The starting design was an antibody Fv directed at HypA, a hydrogenase maturation factor from an Archaeoglobi archaeon.

Target sequence: MHEYSVAYQIYETLKNVISEREDVKRVRKVSLEIGELTMINPEQLEFCFRAIISDDELMSSAELEIEMKKAEVECGRCGRIDEPIMGIFICPKCGGTLKISGGRDLIIKSVDLEVES

Starting design: VH: QVQLQQSGAELSKPGASVKMSCKASGYTSRAALMHWIKQRPGQGLEWIGYIMSTPTIYEYNQNFKDKATLTADKSSSTAYMELSSLTSEDSAVYYCARGPIYLDYWGQGTTLTVSS VL: DIQLTQSPSSLAVSAGDNVTMSCKSSQSLLLQFFNRNYLAWYQQKPGQSPKLLIYWASTRNSGVPDRFTGSGSGTDFTLTISRVQVEDLAIYYCHQYLSGVTFGGGTKLEIK

Predicted starting complex, target first:
């Protein structure tokens, strides 16, 4: 399952980041930004991530917040295209070639930690 | 360290079913999937599927969807695979293997012989 | 539906030789936003279970001698064994874990 492999890499990345600290009591929230062109299903990703973190003492109660980001689509003749393009990257107005930018990234935006006082 | 202990060799007849087990023991620090892999004599490795019991996550190789049924019991740390409608094509060594996605622990294998 | 093709299917070398074997994927195994290749290598000695050697294309598993080196990215991957020893007689498999699970057909290494 693609979402499981992605979720595991997110988990490994977080583990590496928080392993540099000894004062972390738990992870409260992980915020992600996911491009729509990654083809990642956010509900499946969250399900897999929760399975992976379920036996990690620092992360097992963490909330996962996912924001999906659209790609930007331009036609050389018509300018920006705001309509959905389903499987065909041809301008719906003039039939010209579309330029697609963004929407292909996954970013860990923030990690909210509870630390010991 | 994690150890995977598989059930003993099986001798079965065509058309029957067999259920084999894989018990995990030792130190464990994270959730892991239990994979099952088939290896016929002189052949390569063929992935059957994986399962995790809590929460339930599974995936099957399409070629084994109607042949294999994977189950797991979290309380005993044991995974099971049932093979149905056995034929000579099912004669093989079957491994369980554990890991998050790459397989860092392997069982010793269970040899299944299907004879007429 | 990612296919892995290993080559050669077999080779025989003398102890002390250096050997190289290939694993080629039908699709890129590089997940760009993590900069990671989702490929592992396994060693299976006669009569034994497979053993993990390399994961993330180039990371050695604990206890694996440094004469085993994984390299490559995207679709082309290589396992190199420097100064091959008699105990390296085995079949070597690559494995992708990006989407589903696929094993390569294996490369059999024999020592003359």
């Amino acid at each position: 399952m693609h979402e499981y492999s992605v979720a595991y890499q997110i988990y490994e990345t977080l583990k590496n980041v928080i392993s540099e600290r000894e004062d972390v009591k738990r992870v409260r929230k992980v915020s992600l930004e996911i491009g729509e062109l990654t083809m990642i299903n956010p509900e499946q990703l969250e399900f897999c991530f929760r399975a992976i973190i379920s036996d990690d003492e620092l992360m097992s109660s963490a909330e996962l917040e996912i924001e999906m980001k659209k790609a930007e689509v331009e036609c050389g003749r018509c300018g920006r295209i705001d309509e959905p393009i389903m499987g065909i990257f041809i301008c719906p107005k003039c039939g010209g070639t579309l330029k697609i930018s963004g929407g292909r990234d996954l970013i860990i935006k923030s990690v909210d930690l509870e630390v010991e006082s | 360290q994690v150890q995977l202990q598989q059930s003993g060799a099986e001798l079965s007849k065509p058309g029957a079913s067999v259920k084999m087990s894989c018990k995990a023991s030792g130190y464990t620090s994270r959730a892991a999937l239990m994979h099952w892999i088939k290896q016929r004599p002189g052949q390569g490795l063929e992935w059957i599927g994986y399962i995790m019991s809590t929460p339930t996550i599974y995936e099957y190789n399409q070629n084994f969807k109607d042949k294999a049924t994977l189950t797991a019991d979290k309380s005993s740390s044991t995974a099971y695979m049932e093979l149905s409608s056995l034929t000579s094509e099912d004669s093989a060594v079957y491994y369980c293997a554990r890991g998050p996605i790459y397989l860092d622990y392997w069982g010793q294998g269970t040899t299944l012989t299907v004879s007429s | 539906d990612i296919q892995l093709t290993q080559s050669p299917s077999s080779l025989a070398v003398s102890a002390g030789d250096n050997v190289t074997m290939s694993c080629k994927s039908s699709q890129s195994l590089l997940l760009q936003f993590f900069n990671r290749n989702y490929l592992a290598w396994y060693q299976q000695k006669p009569g034994q279970s497979p053993k993990l050697l390399i994961y993330w294309a180039s990371t050695r598993n604990s206890g694996v001698p440094d004469r085993f080196t994984g390299s490559g990215s995207g679709t082309d991957f290589t396992l190199t064994i420097s100064r091959v020893q008699v105990e390296d007689l085995a079949i070597y498999y690559c494995h992708q874990y990006l989407s589903g699970v696929t094993f390569g057909g294996g490369t059999k290494l024999e020592i003359k």

The antibody sat across the target's first helix. Its heavy chain covered the target's Y4 and Y8, reached F47, A51 and I52 on another helix, and hydrogen-bonded to the backbone of M1. Its light chain met the target's S5, V6, Q9 and I10, and a strand at L106. Numbering runs sequentially along each chain rather than following an antibody scheme.

However believable they seem, all the structures and binding effects here were computed, not measured.

## Candidate 1

The predicted consequence of heavy-chain D104E and light-chain Y97F was preserved binding. Neither acid at heavy-chain 104 held on to the target. Light-chain 97 bonded to the target's S5 through its backbone, which phenylalanine did too, so the tyrosine hydroxyl seemed dispensable. The starting design remained the working design.

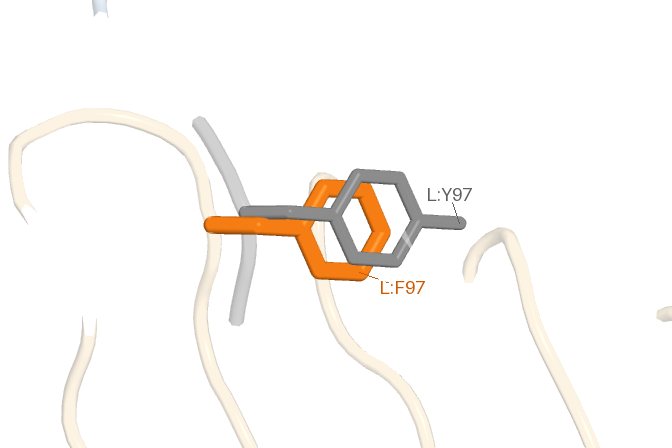
Light-chain Y97F, with no target residue near enough to draw; close-ups show old side chains in gray, new ones in orange and target residues in blue. The close-ups each come from a single predicted structure, whose polar contacts are dashed; only those that persist from model to model count as bonds in the text.

## Candidate 2

Heavy-chain I57W with E59M appeared highly detrimental to predicted binding. I57 had nestled against the target's Y4, F47 and A51, while E59 had bonded to the M1 backbone. Tryptophan may have been too bulky, and methionine lacks the carboxylate, but the new complex could not be placed reliably, so these explanations stayed tentative. Both swaps were dropped.

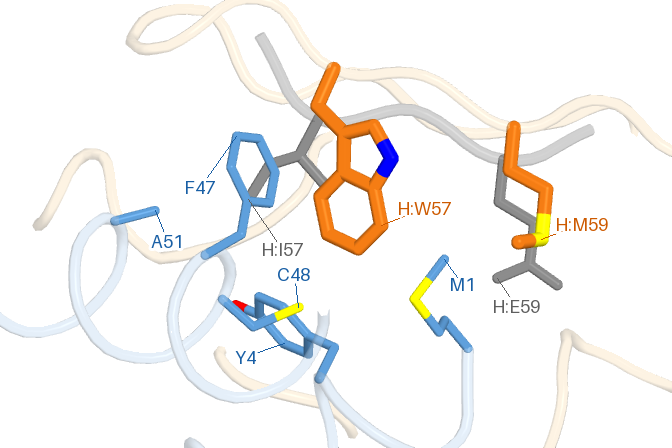
Heavy-chain I57W and E59M with target M1, Y4, F47, C48 and A51.

## Candidate 3

Had heavy-chain Y50L and light-chain Y38S and G100L gone ahead, the working design would have remained the better predicted binder. Y50 had bonded to the target's M1 backbone, Y38 had rested against S5, and G100 had grazed M1. Removing both aromatic rings plausibly cost support, though the new arrangement was too uncertain to tell. None was kept.

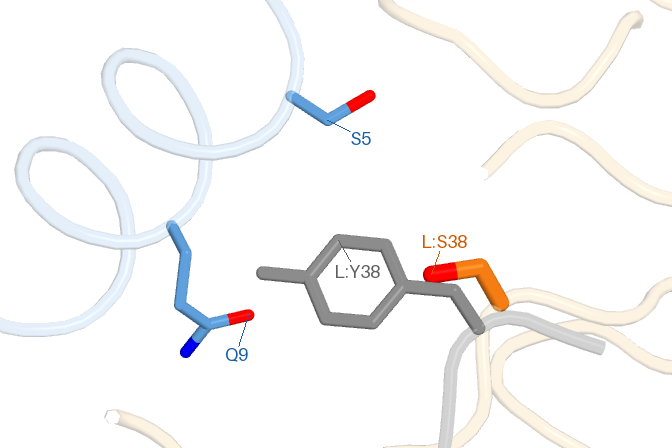
Light-chain Y38S with target S5 and Q9.

## Candidate 4

For predicted binding, heavy-chain I101L with light-chain F33W was highly beneficial. The leucine kept isoleucine's contacts with the target's Y4 and Y8 and added S5. Where F33 had leaned on the target's L106, tryptophan also spread across V6, T38, I40 and D105 and bonded to the R104 backbone.

Tryptophan offers a broad ring and an NH donor, which seemed to suit this partly greasy patch with an accessible backbone. The swaps came together, however, so they shared the credit. This became the working design.

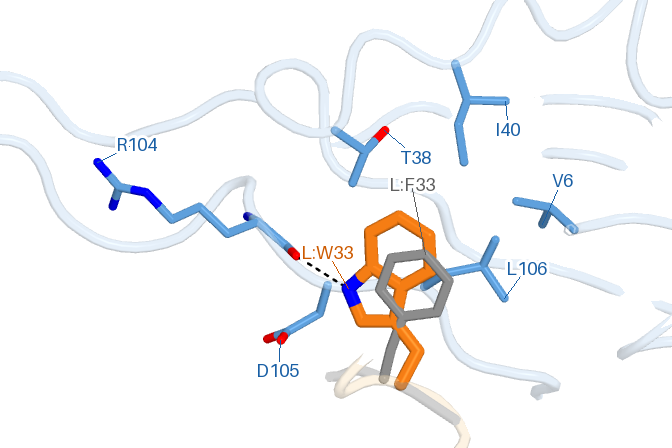
Light-chain F33W with target V6, T38, I40, R104, D105 and L106.

## Candidate 5

With heavy-chain Y102G and light-chain Y97G, the antibody was expected to bind much less tightly. Heavy-chain 102 had no lasting target contact either way, and light-chain 97 kept its backbone bond to the target's S5. Yet the antibody shifted, and heavy-chain M52 and I57 lost the target's Y4. The rings may have braced the loops, which would fit phenylalanine being tolerated at 97. The working design stood.

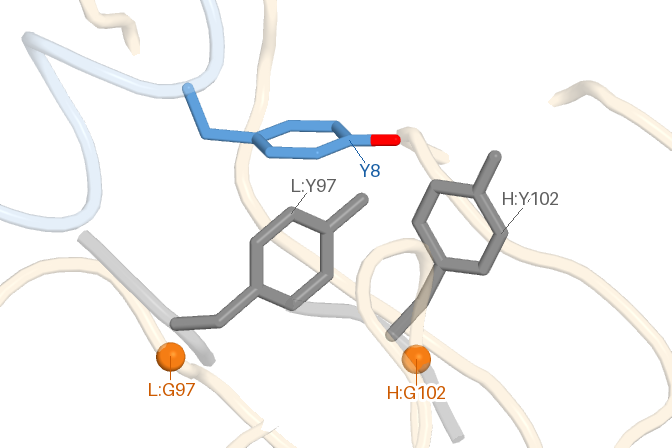
Light-chain Y97G and heavy-chain Y102G with target Y8.

## Candidate 6

The modelled consequence of heavy-chain Y58R and light-chain R36D was weakened binding. Heavy-chain 58 made no persistent contact in either form. In the working design, R36 formed a salt bridge with the target's E12; aspartate bonded to Q9 instead. Putting a negative charge near that glutamate was the likelier cause, and the pair was discarded.

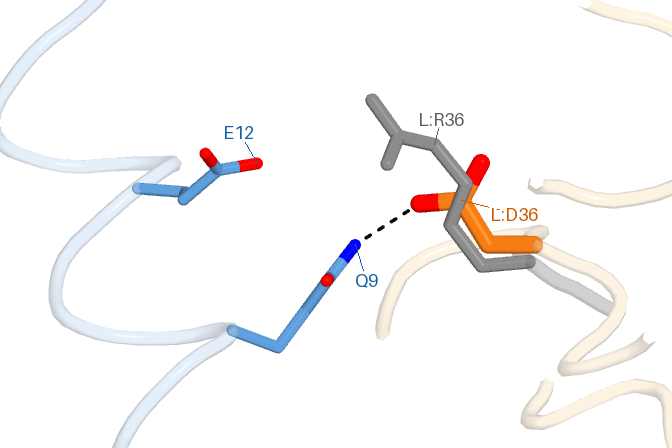
Light-chain R36D with target Q9 and E12.

## Candidate 7

Heavy-chain L33F with P100G appeared very damaging to predicted binding. Phenylalanine met the target's Y4, as leucine had. Glycine bonded to Y4 through its backbone but gave up proline's contact with Y8. New salt bridges elsewhere did not compensate, perhaps because the loop had lost both a nonpolar surface and proline's stiffness. Neither swap stayed.

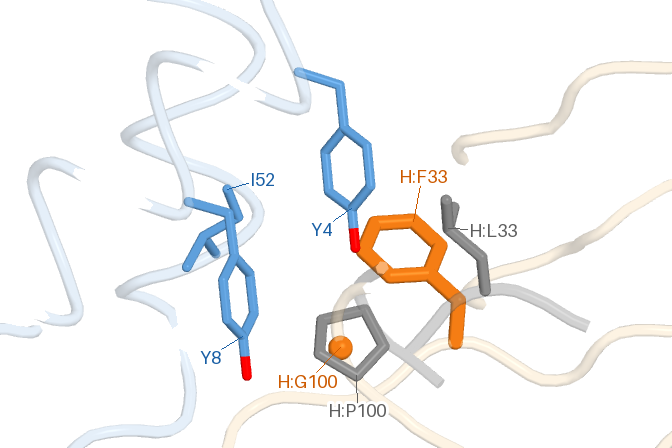
Heavy-chain P100G and L33F with target Y4, Y8 and I52.

## Candidate 8

Had heavy-chain R30K and light-chain L31P gone ahead, the working design would have been by far the better predicted binder. R30 had gripped the target's D55 through packing, a backbone bond and a salt bridge; lysine, despite the same charge, only brushed it. Proline lost L31's faint contact with the target's H2 and V6. It may also have distorted its loop, since nearby W33 lost its bond to the target's R104. Both were rejected.

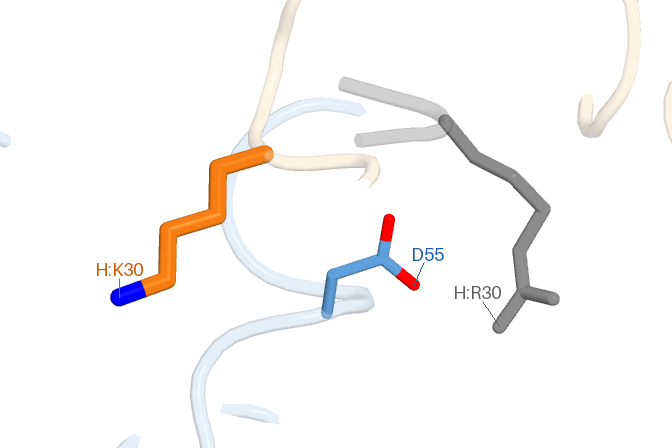
Heavy-chain R30K with target D55, the old binder laid onto the new pose.

## Candidate 9

For predicted binding, heavy-chain L33F with light-chain S99F was inconsequential. Heavy-chain 33 again stayed against the target's Y4, and F99 settled onto H2, which serine had only skimmed. Other heavy-chain contacts with Y4 disappeared, possibly offsetting that gain. Seeing L33F tolerated here pointed toward P100G as the trouble in candidate 7, without proving it. The working design was unchanged.

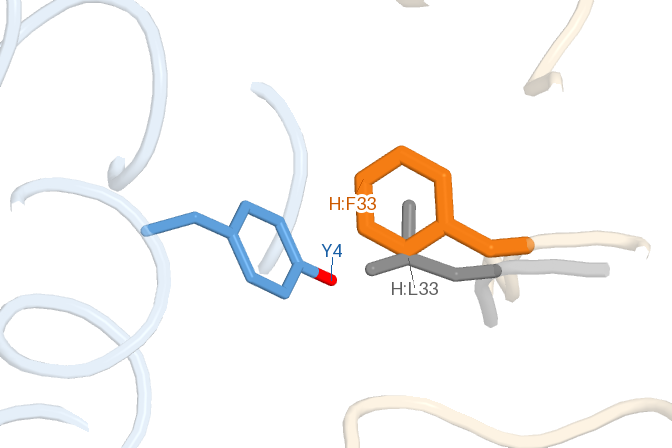
Heavy-chain L33F with target Y4.

## Candidate 10

With heavy-chain P55I and light-chain L98Y and S99D, the antibody was expected to bind more tightly. D99 lay against the target's H2 and bonded to its backbone, improving on serine's glancing touch. A carboxylate suits the free backbone NH groups near the start of a helix, which may explain the gain.

Y98 kept leucine's contacts with the target's H2 and S5, while I55 actually lost proline's contacts with F47 and A51. No swap was tested alone, and all three entered the working design.

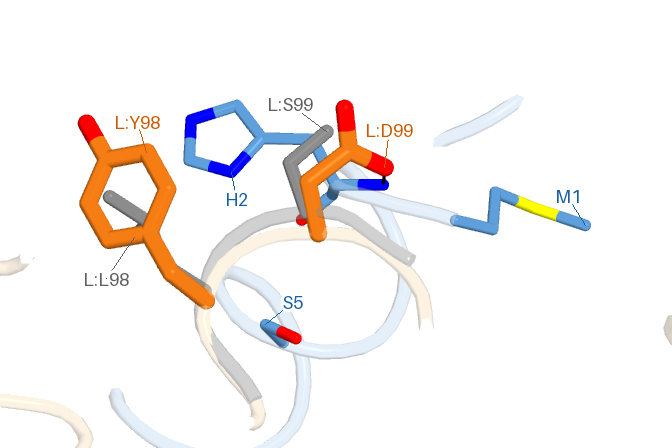
Light-chain L98Y and S99D with target M1, H2 and S5.

## Candidate 11

The predicted consequence of heavy-chain Y50W and P100K with light-chain G100M was weakened binding. W50 lost tyrosine's faint contact with the target's M1 and Y4. K100 kept the target's Y8 and added a backbone bond to Y4, while light-chain 100 still just grazed M1. The clearer loss lay elsewhere: heavy-chain I57 let go of the target's Y4, C48 and A51, perhaps displaced by the larger residues. The set was dropped.

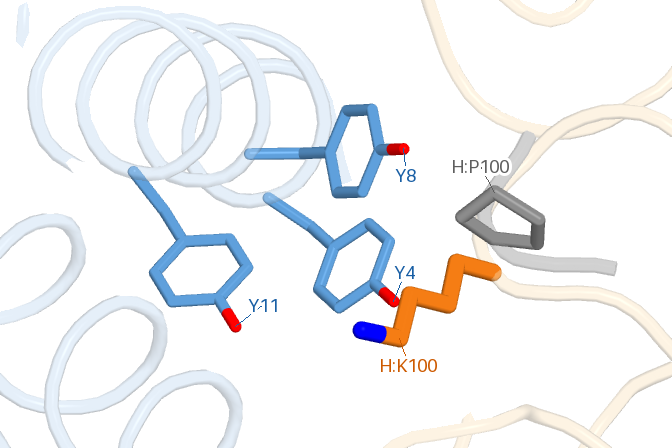
Heavy-chain P100K with target Y4, Y8 and Y11.

## Candidate 12

Heavy-chain Y58W with light-chain G100Q appeared inconsequential for predicted binding. Neither ring at heavy-chain 58 engaged the target, and glutamine, like glycine, only skimmed the target's M1. Both positions seemed peripheral, and the working design stayed.

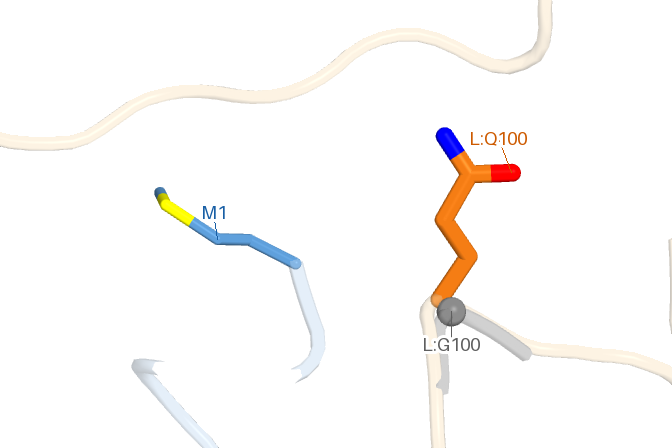
Light-chain G100Q with target M1.

## Candidate 13

Once heavy-chain A31P and I57L went ahead, the working design was outperformed as a predicted binder. A31 had made a backbone bond to the target's Y4; proline instead tucked against Y8, Y11 and I52. Its compact nonpolar ring plausibly suited that aromatic and aliphatic cluster. L57 retained the target's Y4, F47 and A51 but lost C48, so the contacts hinted at proline as the larger contributor. Both swaps were carried forward.

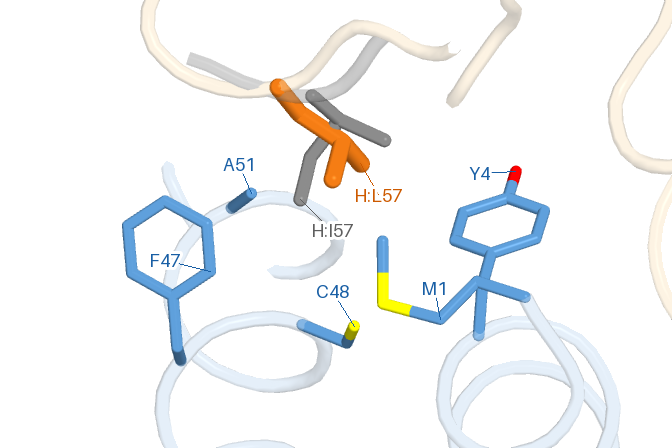
Heavy-chain I57L with target M1, Y4, F47, C48 and A51.

## Candidate 14

For predicted binding, light-chain F34L with R36N was very harmful. F34 had spanned the target's Q9, I10, T13 and L106, whereas leucine reached only Q9. Asparagine, short and neutral, lost arginine's bond to Q9 and its salt bridge with E12. As in candidate 6, this suggested a preference for a long, positive side chain at light-chain 36. Neither swap was kept.

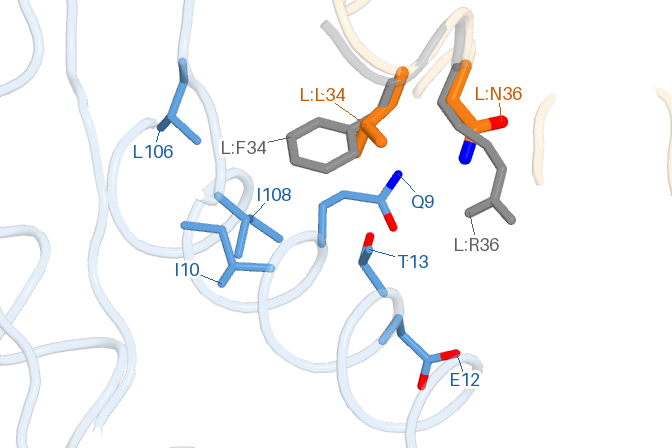
Light-chain F34L and R36N with target Q9, I10, E12, T13, L106 and I108.

## Candidate 15

With heavy-chain L33I and light-chain L31N and D99E, the antibody was expected to bind far less tightly. I33 still met the target's Y4. Polar N31 surrendered most of leucine's contact with the target's V6 and Q9. E99 touched the target's M1 and H2 but lost aspartate's bonds to their backbone, suggesting that length mattered as well as charge. The working design stood.

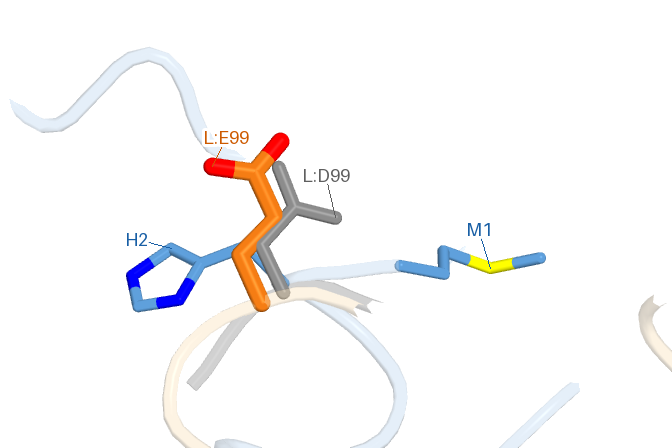
Light-chain D99E with target M1 and H2.

## Candidate 16

The modelled consequence of heavy-chain E59V and L101Y was greatly weakened binding. Valine lost glutamate's bond to the target's M1 backbone, and light-chain D99 lost its own bond there. Y101 kept the target's S5 and Y8 and gained hydrogen bonds to Q9, but abandoned Y4. Those bonds apparently could not repay the losses, and both swaps were dropped.

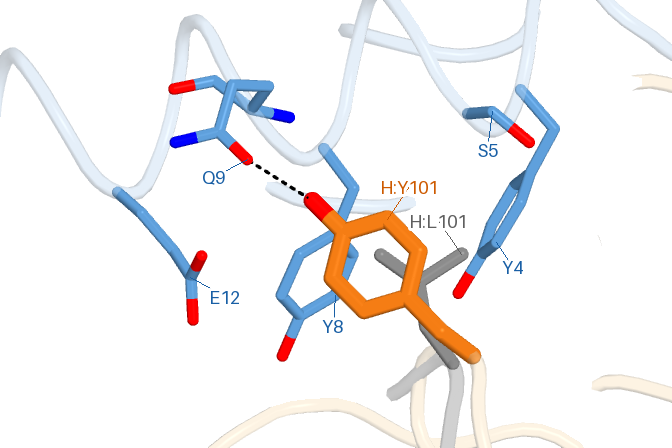
Heavy-chain L101Y with target Y4, S5, Y8, Q9 and E12.

## The resulting design

Candidate 13 was the best overall, with a confidently modelled interface and far better predicted binding than the start. It carried heavy-chain A31P, P55I, I57L and I101L, and light-chain F33W, L98Y and S99D.

Final design: VH: QVQLQQSGAELSKPGASVKMSCKASGYTSRPALMHWIKQRPGQGLEWIGYIMSTITLYEYNQNFKDKATLTADKSSSTAYMELSSLTSEDSAVYYCARGPLYLDYWGQGTTLTVSS VL: DIQLTQSPSSLAVSAGDNVTMSCKSSQSLLLQWFNRNYLAWYQQKPGQSPKLLIYWASTRNSGVPDRFTGSGSGTDFTLTISRVQVEDLAIYYCHQYYDGVTFGGGTKLEIK

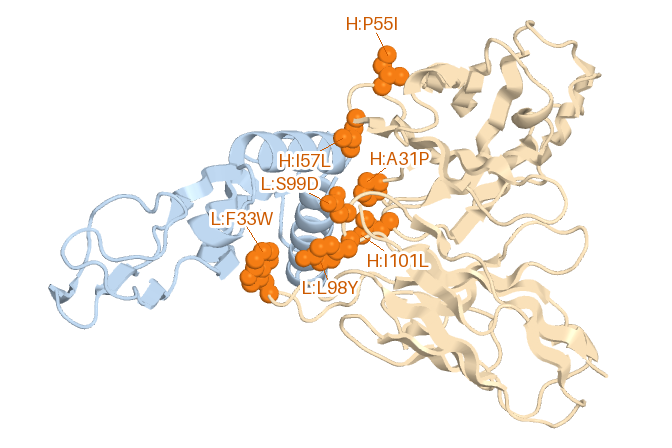
The whole final complex, with the target pale blue, the binder pale orange and side chains that differ from the start as orange spheres.

The predictions favored compact nonpolar side chains around the target's Y4, Y8 and neighboring helix: proline at heavy-chain 31 and 100, and leucine at 57 and 101. They favored large aromatics at light-chain 33 and 34 near the target's L106, with leucine at light-chain 31 against V6. Charge worked best as arginine at light-chain 36 facing the target's E12, and as heavy-chain E59 and light-chain D99 meeting the backbone at the target's N-terminus.

Because swaps always came in groups, the warnings were inferences too. The predictions argued against bulky rings at heavy-chain 57 or 101, glycine in place of supporting rings, and changes to the charge or reach of those polar anchors.